Student: What is the target, and where is its site?

Tutor: It is the Veg protein from Weissella, possibly a single domain of it. The modelled site consists mostly of strands, with adjoining loops and a little helix.

Student: Here is the target: MPLELNEIKQQLDDHLGQQITLVTHESRHRTIEHQAIVRETFPAVFVLDLEQTGHEFDRASFSYTDILTENIEITFS

And the starting binder, a nanobody: QVQLVESGGGLVQAGGSLRLSCAASGITLSNYDTGWYRQAPGKERELVAGIVRDSDETYYADSVKGRFTISRDNAKNTVYLQMNSLKPEDTAVYYCAANDIYYGGRTYWGQGTQVTVSS

The two are predicted to dock like this:
């Protein structure tokens, strides 16, 4: 759904530099919440800094399609 | 164990070209979002180019668009960065990365390869 992808991108654009929560699935029965900062947005992907144990950060890119397919979830605060 | 090994860095004159390679073992790169980051002294590691898992979709930082090309050779389990029209501002350590966060892991990083562009 092209409109839903555009809306997802707009929400990330609006949160550039801000903290969000990323939810990933480690296994079929386990989810993990990551605190993250939105660093960059591109037409198909976005870049986050993910807080790791000990307040270290890990930089990674993610696709907007993965939000639509629920492979990852984003919570905006 | 997962290993990413970068190669192809070196010293080059402005306007020149280099091709970086990132050979992977322990994972199949096409299953992971992969890319190149760079870090100059005193700066944060920044995304340069990436390629989306299970596709040929690519993306680039604005500063390198039109000059750099990322590609993946699935048979060799290797990701490349072709760097053309190099500028002194491209001087950095270049790192290959693969995103395992979708699978509950962390980003895998290589050890890096130095690229130095002289005027």
């Amino acid at each position: 759904m092209p409109l839903e992808l555009n809306e997802i991108k707009q929400q990330l654009d609006d949160h550039l530099g801000q903290q969000i929560t990323l939810v990933t699935h480690e296994s079929r029965h386990r989810t993990i919440e990551h605190q993250a900062i939105v660093r960059e947005t591109f037409p198909a992907v976005f870049v986050l800094d993910l807080e790791q144990t000990g307040h270290e950060f890990d930089r990674a890119s993610f696709s907007y399609t993965d939000i639509l397919t629920e492979n990852i979830e984003i919570t905006f605060s | 164990q997962v290993q990413l090994v970068e190669s192809g860095g070196g010293l080059v004159q402005a306007g020149g070209s280099l091709r970086l390679s990132c050979a992977a073992s322990g994972i199949t790169l096409s299953n992971y979002d992969t890319g190149w980051y760079r870090q100059a002294p005193g700066k944060e590691r920044e995304l340069v180019a990436g390629i989306v898992r299970d596709s040929d979709e690519t993306y680039y930082a604005d500063s390198v668009k039109g000059r750099f090309t990322i590609s993946r050779d699935n048979a060799k389990n290797t990701v490349y960065l072709q760097m053309n029209s190099l500028k002194p501002e491209d001087t950095a350590v270049y790192y290959c990365a693969a995103n395992d966060i979708y699978y509950g892991g962390r980003t895998y990083w290589g050890q890096g390869t130095q690229v130095t562009v002289s005027s």

Tutor: Numbering is sequential along each chain, with no antibody scheme. Every structure and outcome here is computed rather than measured.

Student: Does the Y102S+G105A mutant bind more tightly than the start?

Tutor: No, less tightly, by prediction. These CDR3 swaps remove an aromatic ring and add a methyl group. Neither design has a reliable pose, so contacts cannot explain it.

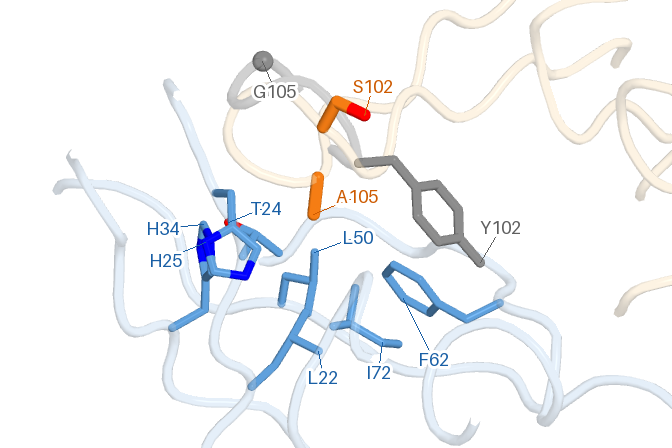
Y102S+G105A near target H25 and F62, with old side chains gray, new ones orange and target residues blue. The close-ups each come from a single predicted structure, whose polar contacts are dashed; the discussion ignores those that don't recur across predictions.

Student: Is D33F+G105A beneficial, detrimental or neutral?

Tutor: About neutral, as modelled. Position 33 in CDR1 trades a charge for a hydrophobic ring, but the binder's placement remains uncertain. The start stays.

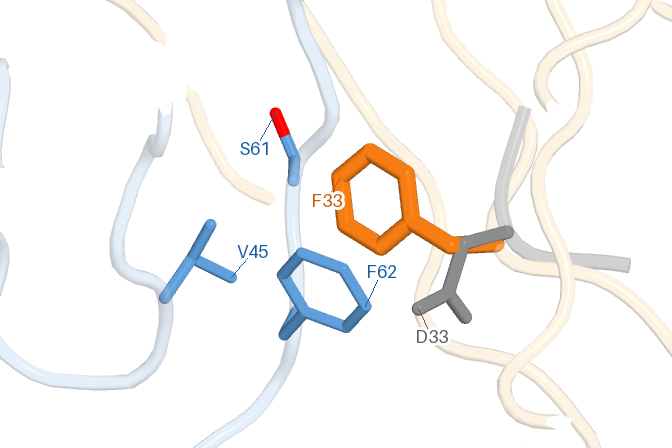
D33F near target V45, S61 and F62.

Student: Does G104Y+G105A help, hurt or do neither?

Tutor: It hurts predicted binding. Replacing both glycines may restrict CDR3, though without a dependable pose that is a guess.

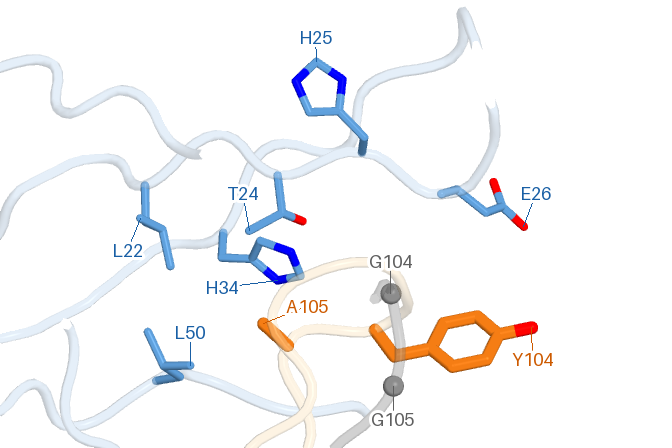
G104Y+G105A near target T24, H34 and L50.

Student: What does D33F+Y59M do to binding?

Tutor: Predicted binding becomes stronger, making this the best design so far. A definite pose appears: F33 rests against target V45 and S61, and M59, in CDR2, against target F42 and V45. Since D33F brings no gain alongside G105A, the flexible methionine may be what suits this hydrophobic patch, but both swaps could be needed.

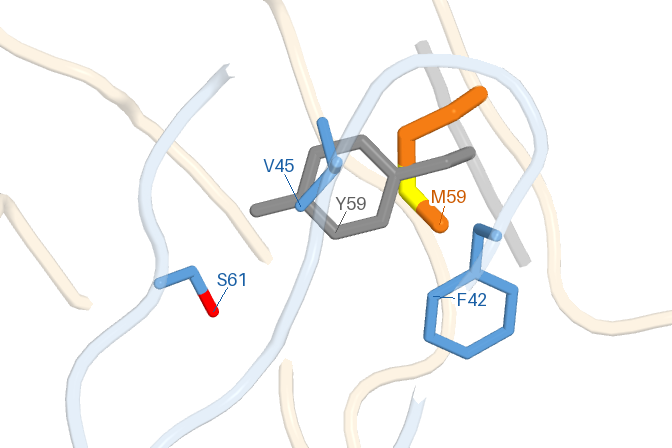
Y59M near target F42 and V45.

Student: How does F33P+D54E+G105Q alter the interaction?

Tutor: The modelled interaction is greatly diminished, with no settled pose. Proline removes the ring lying on target V45, and glutamine adds bulk where G105 skims target L50 and F62. Either could matter; binder D54 has no consistent contact to lose.

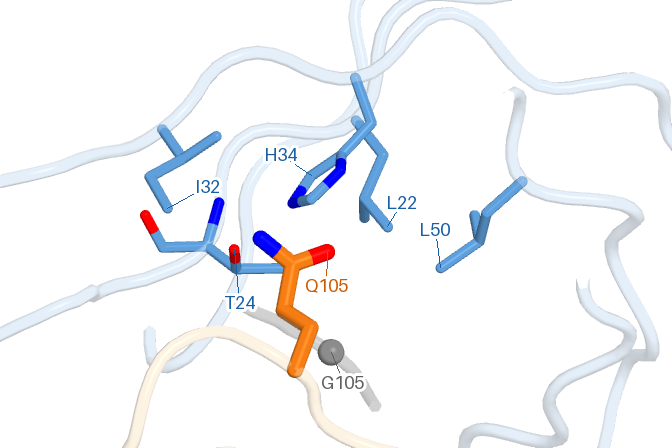
G105Q laid onto the earlier pose, near target T24 and L50.

Student: Does N99I+I101Y+G104H make a weaker binder?

Tutor: Yes, far weaker in prediction, and its placement is unclear. In the best design so far, N99 and I101 meet target F62, I101 also reaches target D66, N71 and I72, and G104's backbone hydrogen-bonds to target H34. Two new rings may crowd this area.

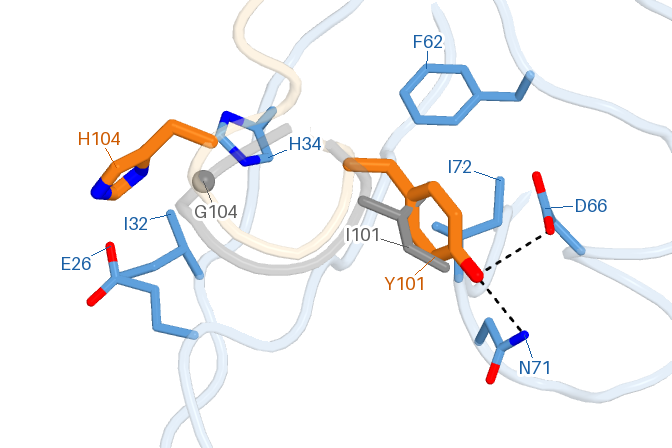
I101Y+G104H near target H34, F62 and N71.

Student: Does N99Q+T107I bind more tightly than the best design so far?

Tutor: No, less tightly, as computed. Q99 gains a hydrogen bond to the backbone of target S61, but I107, resting on target A60, lacks the hydroxyl that bonds T107 to target R59's backbone. Framework L47 also leaves target F42, and framework W109 loses its bond to target D58. The losses apparently outweigh the gain.

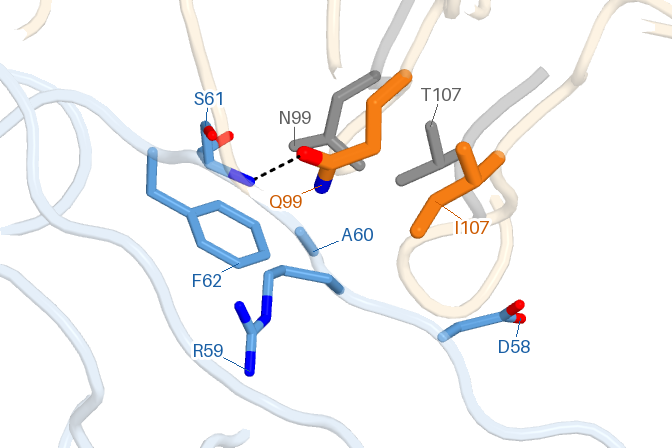
N99Q+T107I near target R59, A60 and S61.

Student: Which label fits R53Y+G105N+T107S?

Tutor: Strongly detrimental, in the prediction, with no reliable pose. Tyrosine cannot keep the salt bridge from CDR2's R53 to target D66, and asparagine may crowd position 105. Serine retains a hydroxyl, but the three effects cannot be separated.

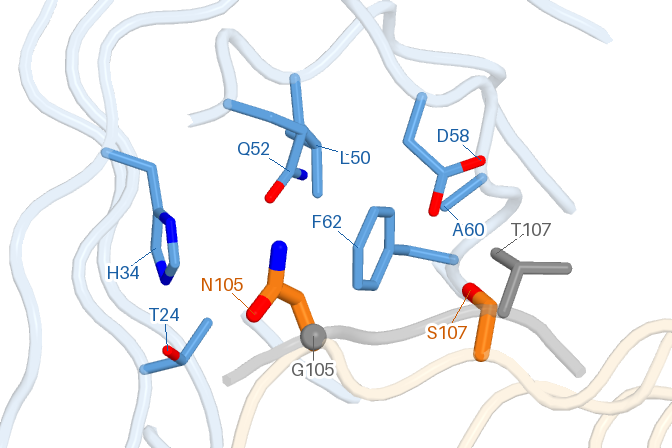
G105N+T107S near target L50, D58 and F62.

Student: How would you rate F33L+Y103P?

Tutor: It hurts predicted binding badly and unsettles the pose. Leucine offers target V45 less surface. Y103 only grazes target H25 and E26, but proline could distort CDR3's backbone.

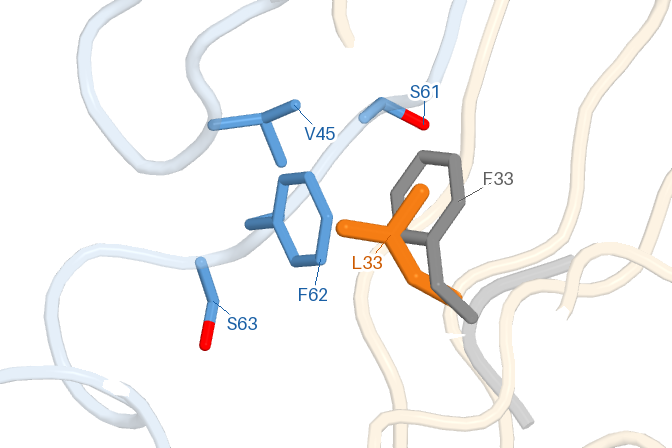
F33L near target V45 and S61.

Student: What consequence does E57F+I101F+T107K have?

Tutor: Computed binding becomes much weaker, with no clear placement. Binder E57 only brushes target A44. Likelier causes are a ring too large for I101's spot on target F62, or a lysine that replaces T107's hydroxyl with positive charge near target R59.

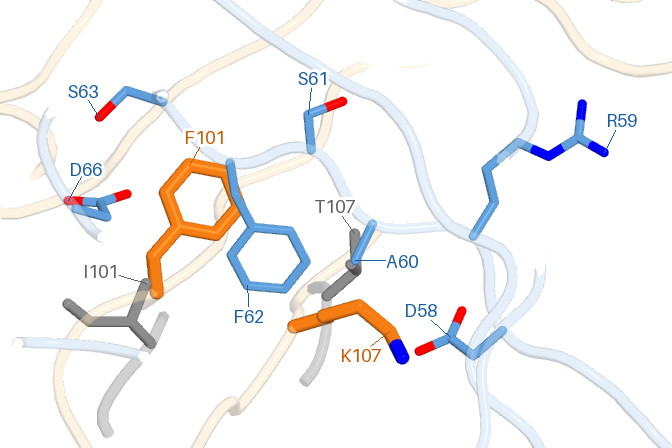
I101F+T107K laid onto the earlier pose, near target R59, F62 and D66.

Student: How does D54F+Y102S change the interaction?

Tutor: The predicted interaction is enhanced, and both swaps carry forward. The contacts don't explain why. Position 54 stays without a steady partner, S102 gives up tyrosine's hydrogen bond to target N71 and merely grazes target H25 and E26, and G104 loses its bond to target H34. Y102S is also in the first, weaker mutant, so its company seems to matter.

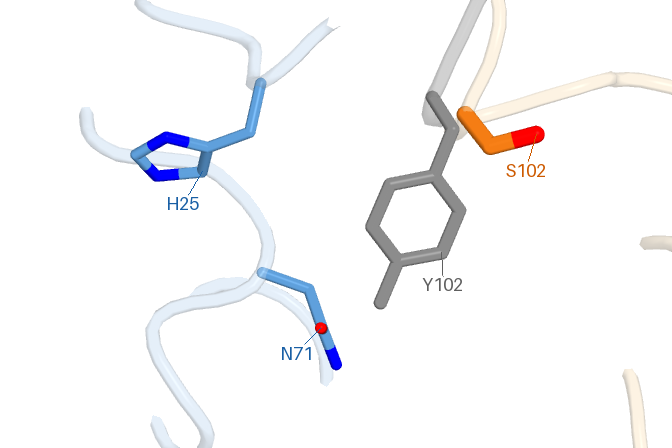
Y102S near target H25 and N71.

Student: Is R53H+I101N a weaker binder?

Tutor: Yes, far weaker by prediction, without a dependable pose. Histidine is probably too short and too rarely charged for the salt bridge to target D66, while asparagine puts a polar group where I101 meets target D66, N71 and I72.

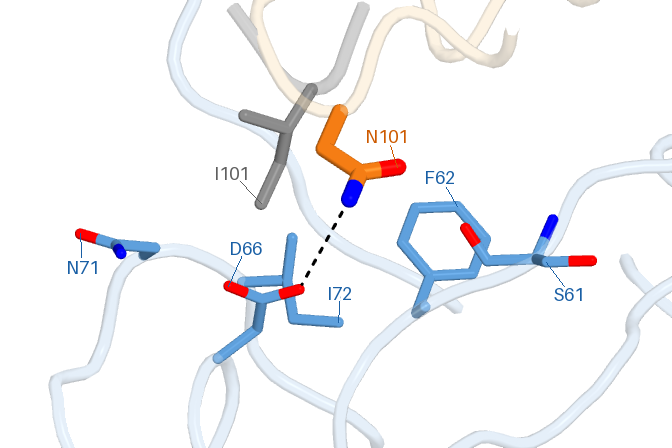
I101N near target D66, N71 and I72.

Student: Does M59G+T107V tighten binding?

Tutor: No, modelled binding is much looser. Glycine abandons target F42 and V45. Valine, though shaped like threonine and touching target D58 and A60, has no hydroxyl for target R59's backbone. New bonds from binder N99 and G104 to the target's backbone evidently don't compensate.

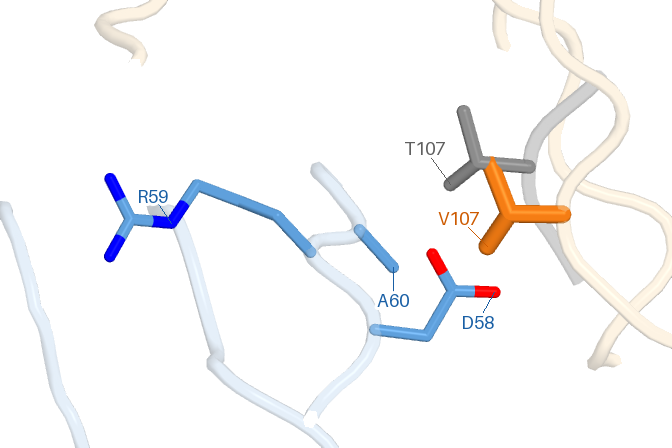
T107V near target D58, R59 and A60.

Student: Is F33N+I101M beneficial, detrimental or neutral?

Tutor: Severely detrimental, as predicted, and the pose becomes uncertain. Asparagine removes the ring from target V45, and methionine may fit less well than branched isoleucine beside target N71 and I72.

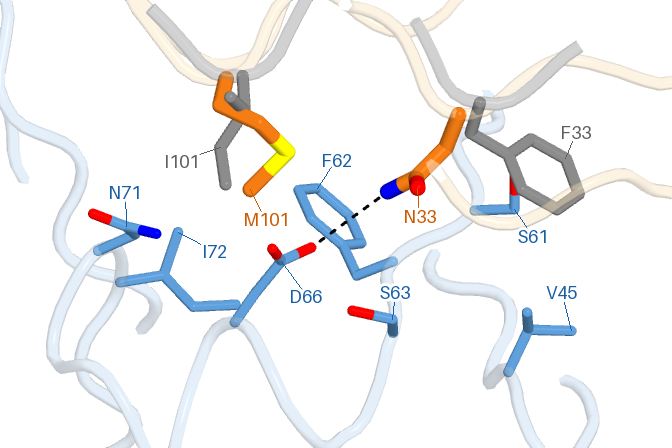
F33N+I101M near target V45, N71 and I72.

Student: Does R53L+G104L+G105A help or hurt?

Tutor: It helps predicted binding greatly and becomes the best design so far. A105 sits against target F62, which glycine only skims, and L104 lightly touches target I32, H34 and L50. Binder N99 gains contact with target A60 and a hydrogen bond to target S61's backbone, while binder L47's backbone bonds to target E40. Yet L53 gives up the salt bridge to target D66, and I101 leaves target I72. CDR3 may seat better overall, but no single swap earns the credit; the earlier mutants containing G105A show no gain.

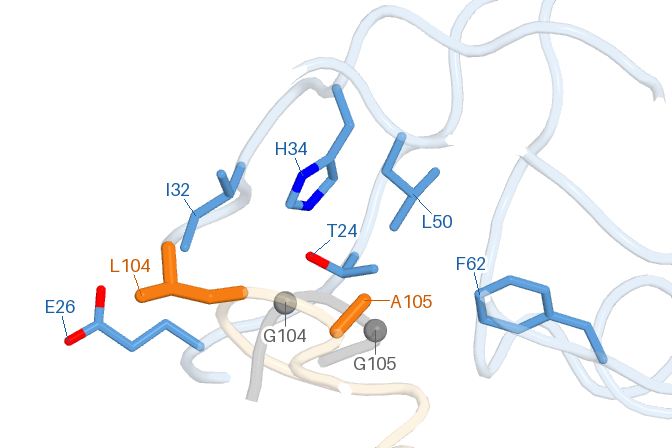
G104L+G105A near target I32, H34, L50 and F62.

Student: What follows from E57M+M59Y+I101R?

Tutor: Expected binding becomes much weaker, with no settled pose. Binder E57 has little contact to lose. Restoring tyrosine may spoil the fit on target F42 and V45, and arginine may not suit I101's place on target F62, even with acidic target D66 nearby.

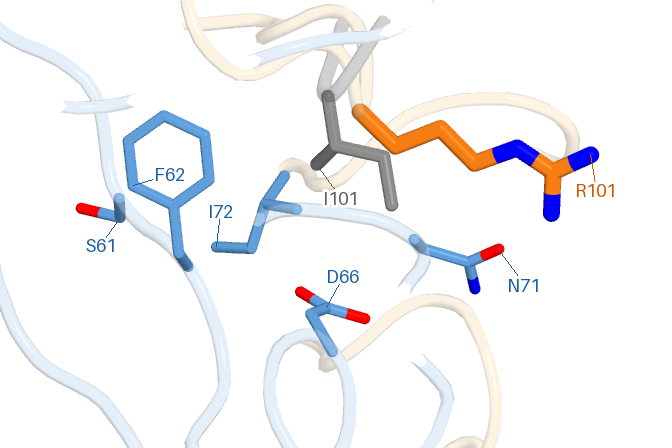
I101R laid onto the earlier pose, near target F62, D66 and N71.

Student: How does F33R+L104Y affect the interaction?

Tutor: The computed interaction is sharply diminished, and placement is unreliable. Arginine brings charge to hydrophobic target V45, and tyrosine may be too large for L104's space by target H34 and L50.

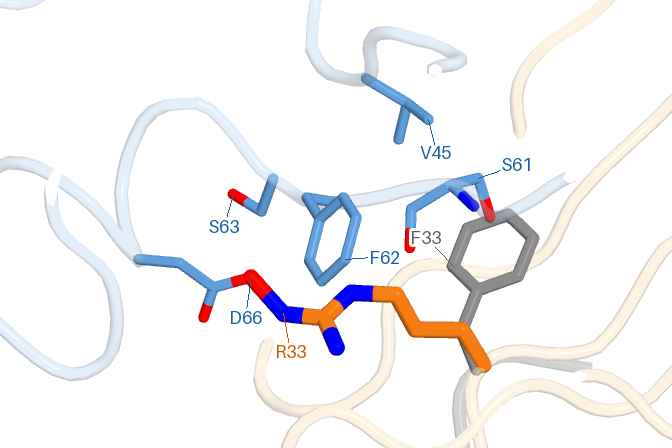
F33R near target V45 and S61.

Student: Does N99D+A105Y weaken the binder?

Tutor: Yes, greatly in prediction, leaving no clear pose. Aspartate lacks the amide donor that probably bonds N99 to target S61's backbone, and tyrosine may overfill alanine's space against target F62.

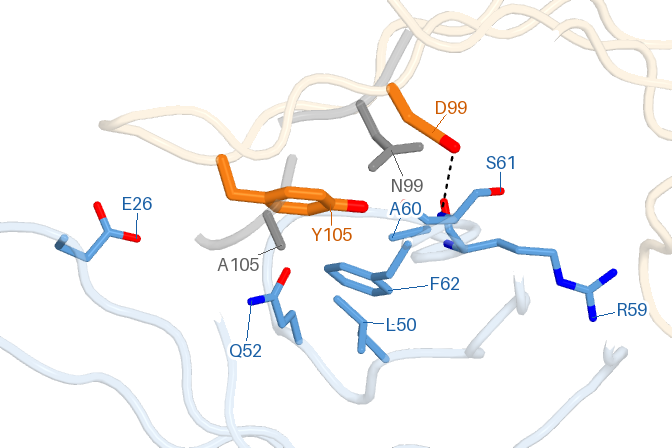
N99D+A105Y near target A60, S61 and F62.

Student: Which design is best overall?

Tutor: The one carrying D33F+R53L+D54F+Y59M+Y102S+G104L+G105A, with a confidently modelled interface and far better predicted binding than the start: QVQLVESGGGLVQAGGSLRLSCAASGITLSNYFTGWYRQAPGKERELVAGIVLFSDETMYADSVKGRFTISRDNAKNTVYLQMNSLKPEDTAVYYCAANDISYLARTYWGQGTQVTVSS

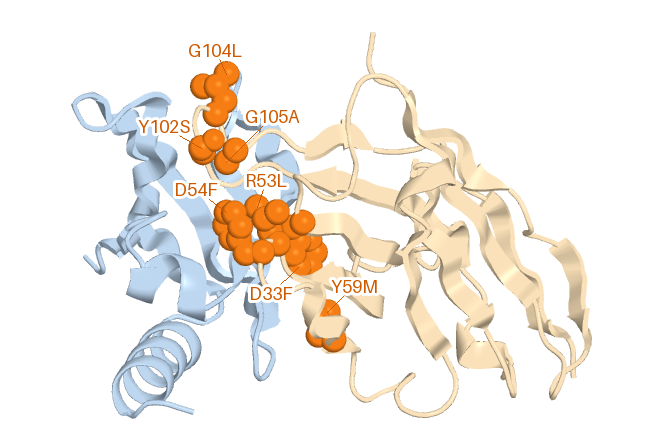
The final complex, with the target pale blue, the binder pale orange and side chains that differ from the start as orange spheres.

Student: So what does this target want from a binder?

Tutor: The predictions favor hydrophobic cover for target F42 and V45, from binder F33, M59 and L47, and compact nonpolar side chains, I101 and A105, on target F62. They also favor short polar groups that reach the target's backbone: N99's amide for target S61 and T107's hydroxyl for target R59. Binder Y103's backbone bonds to target T24, H25 and H34.

The unchanged framework contributes too: Y37 bonds to target S61, W109 to target D58, and E44 forms a salt bridge with target R59. The bridge from binder position 53 appears dispensable.

Because the swaps come in groups, the warnings are inferences. The predictions disfavor replacing binder F33, M59 or I101, losing the hydroxyl at 107, and placing proline at 103, rings at 104 or anything larger than alanine at 105.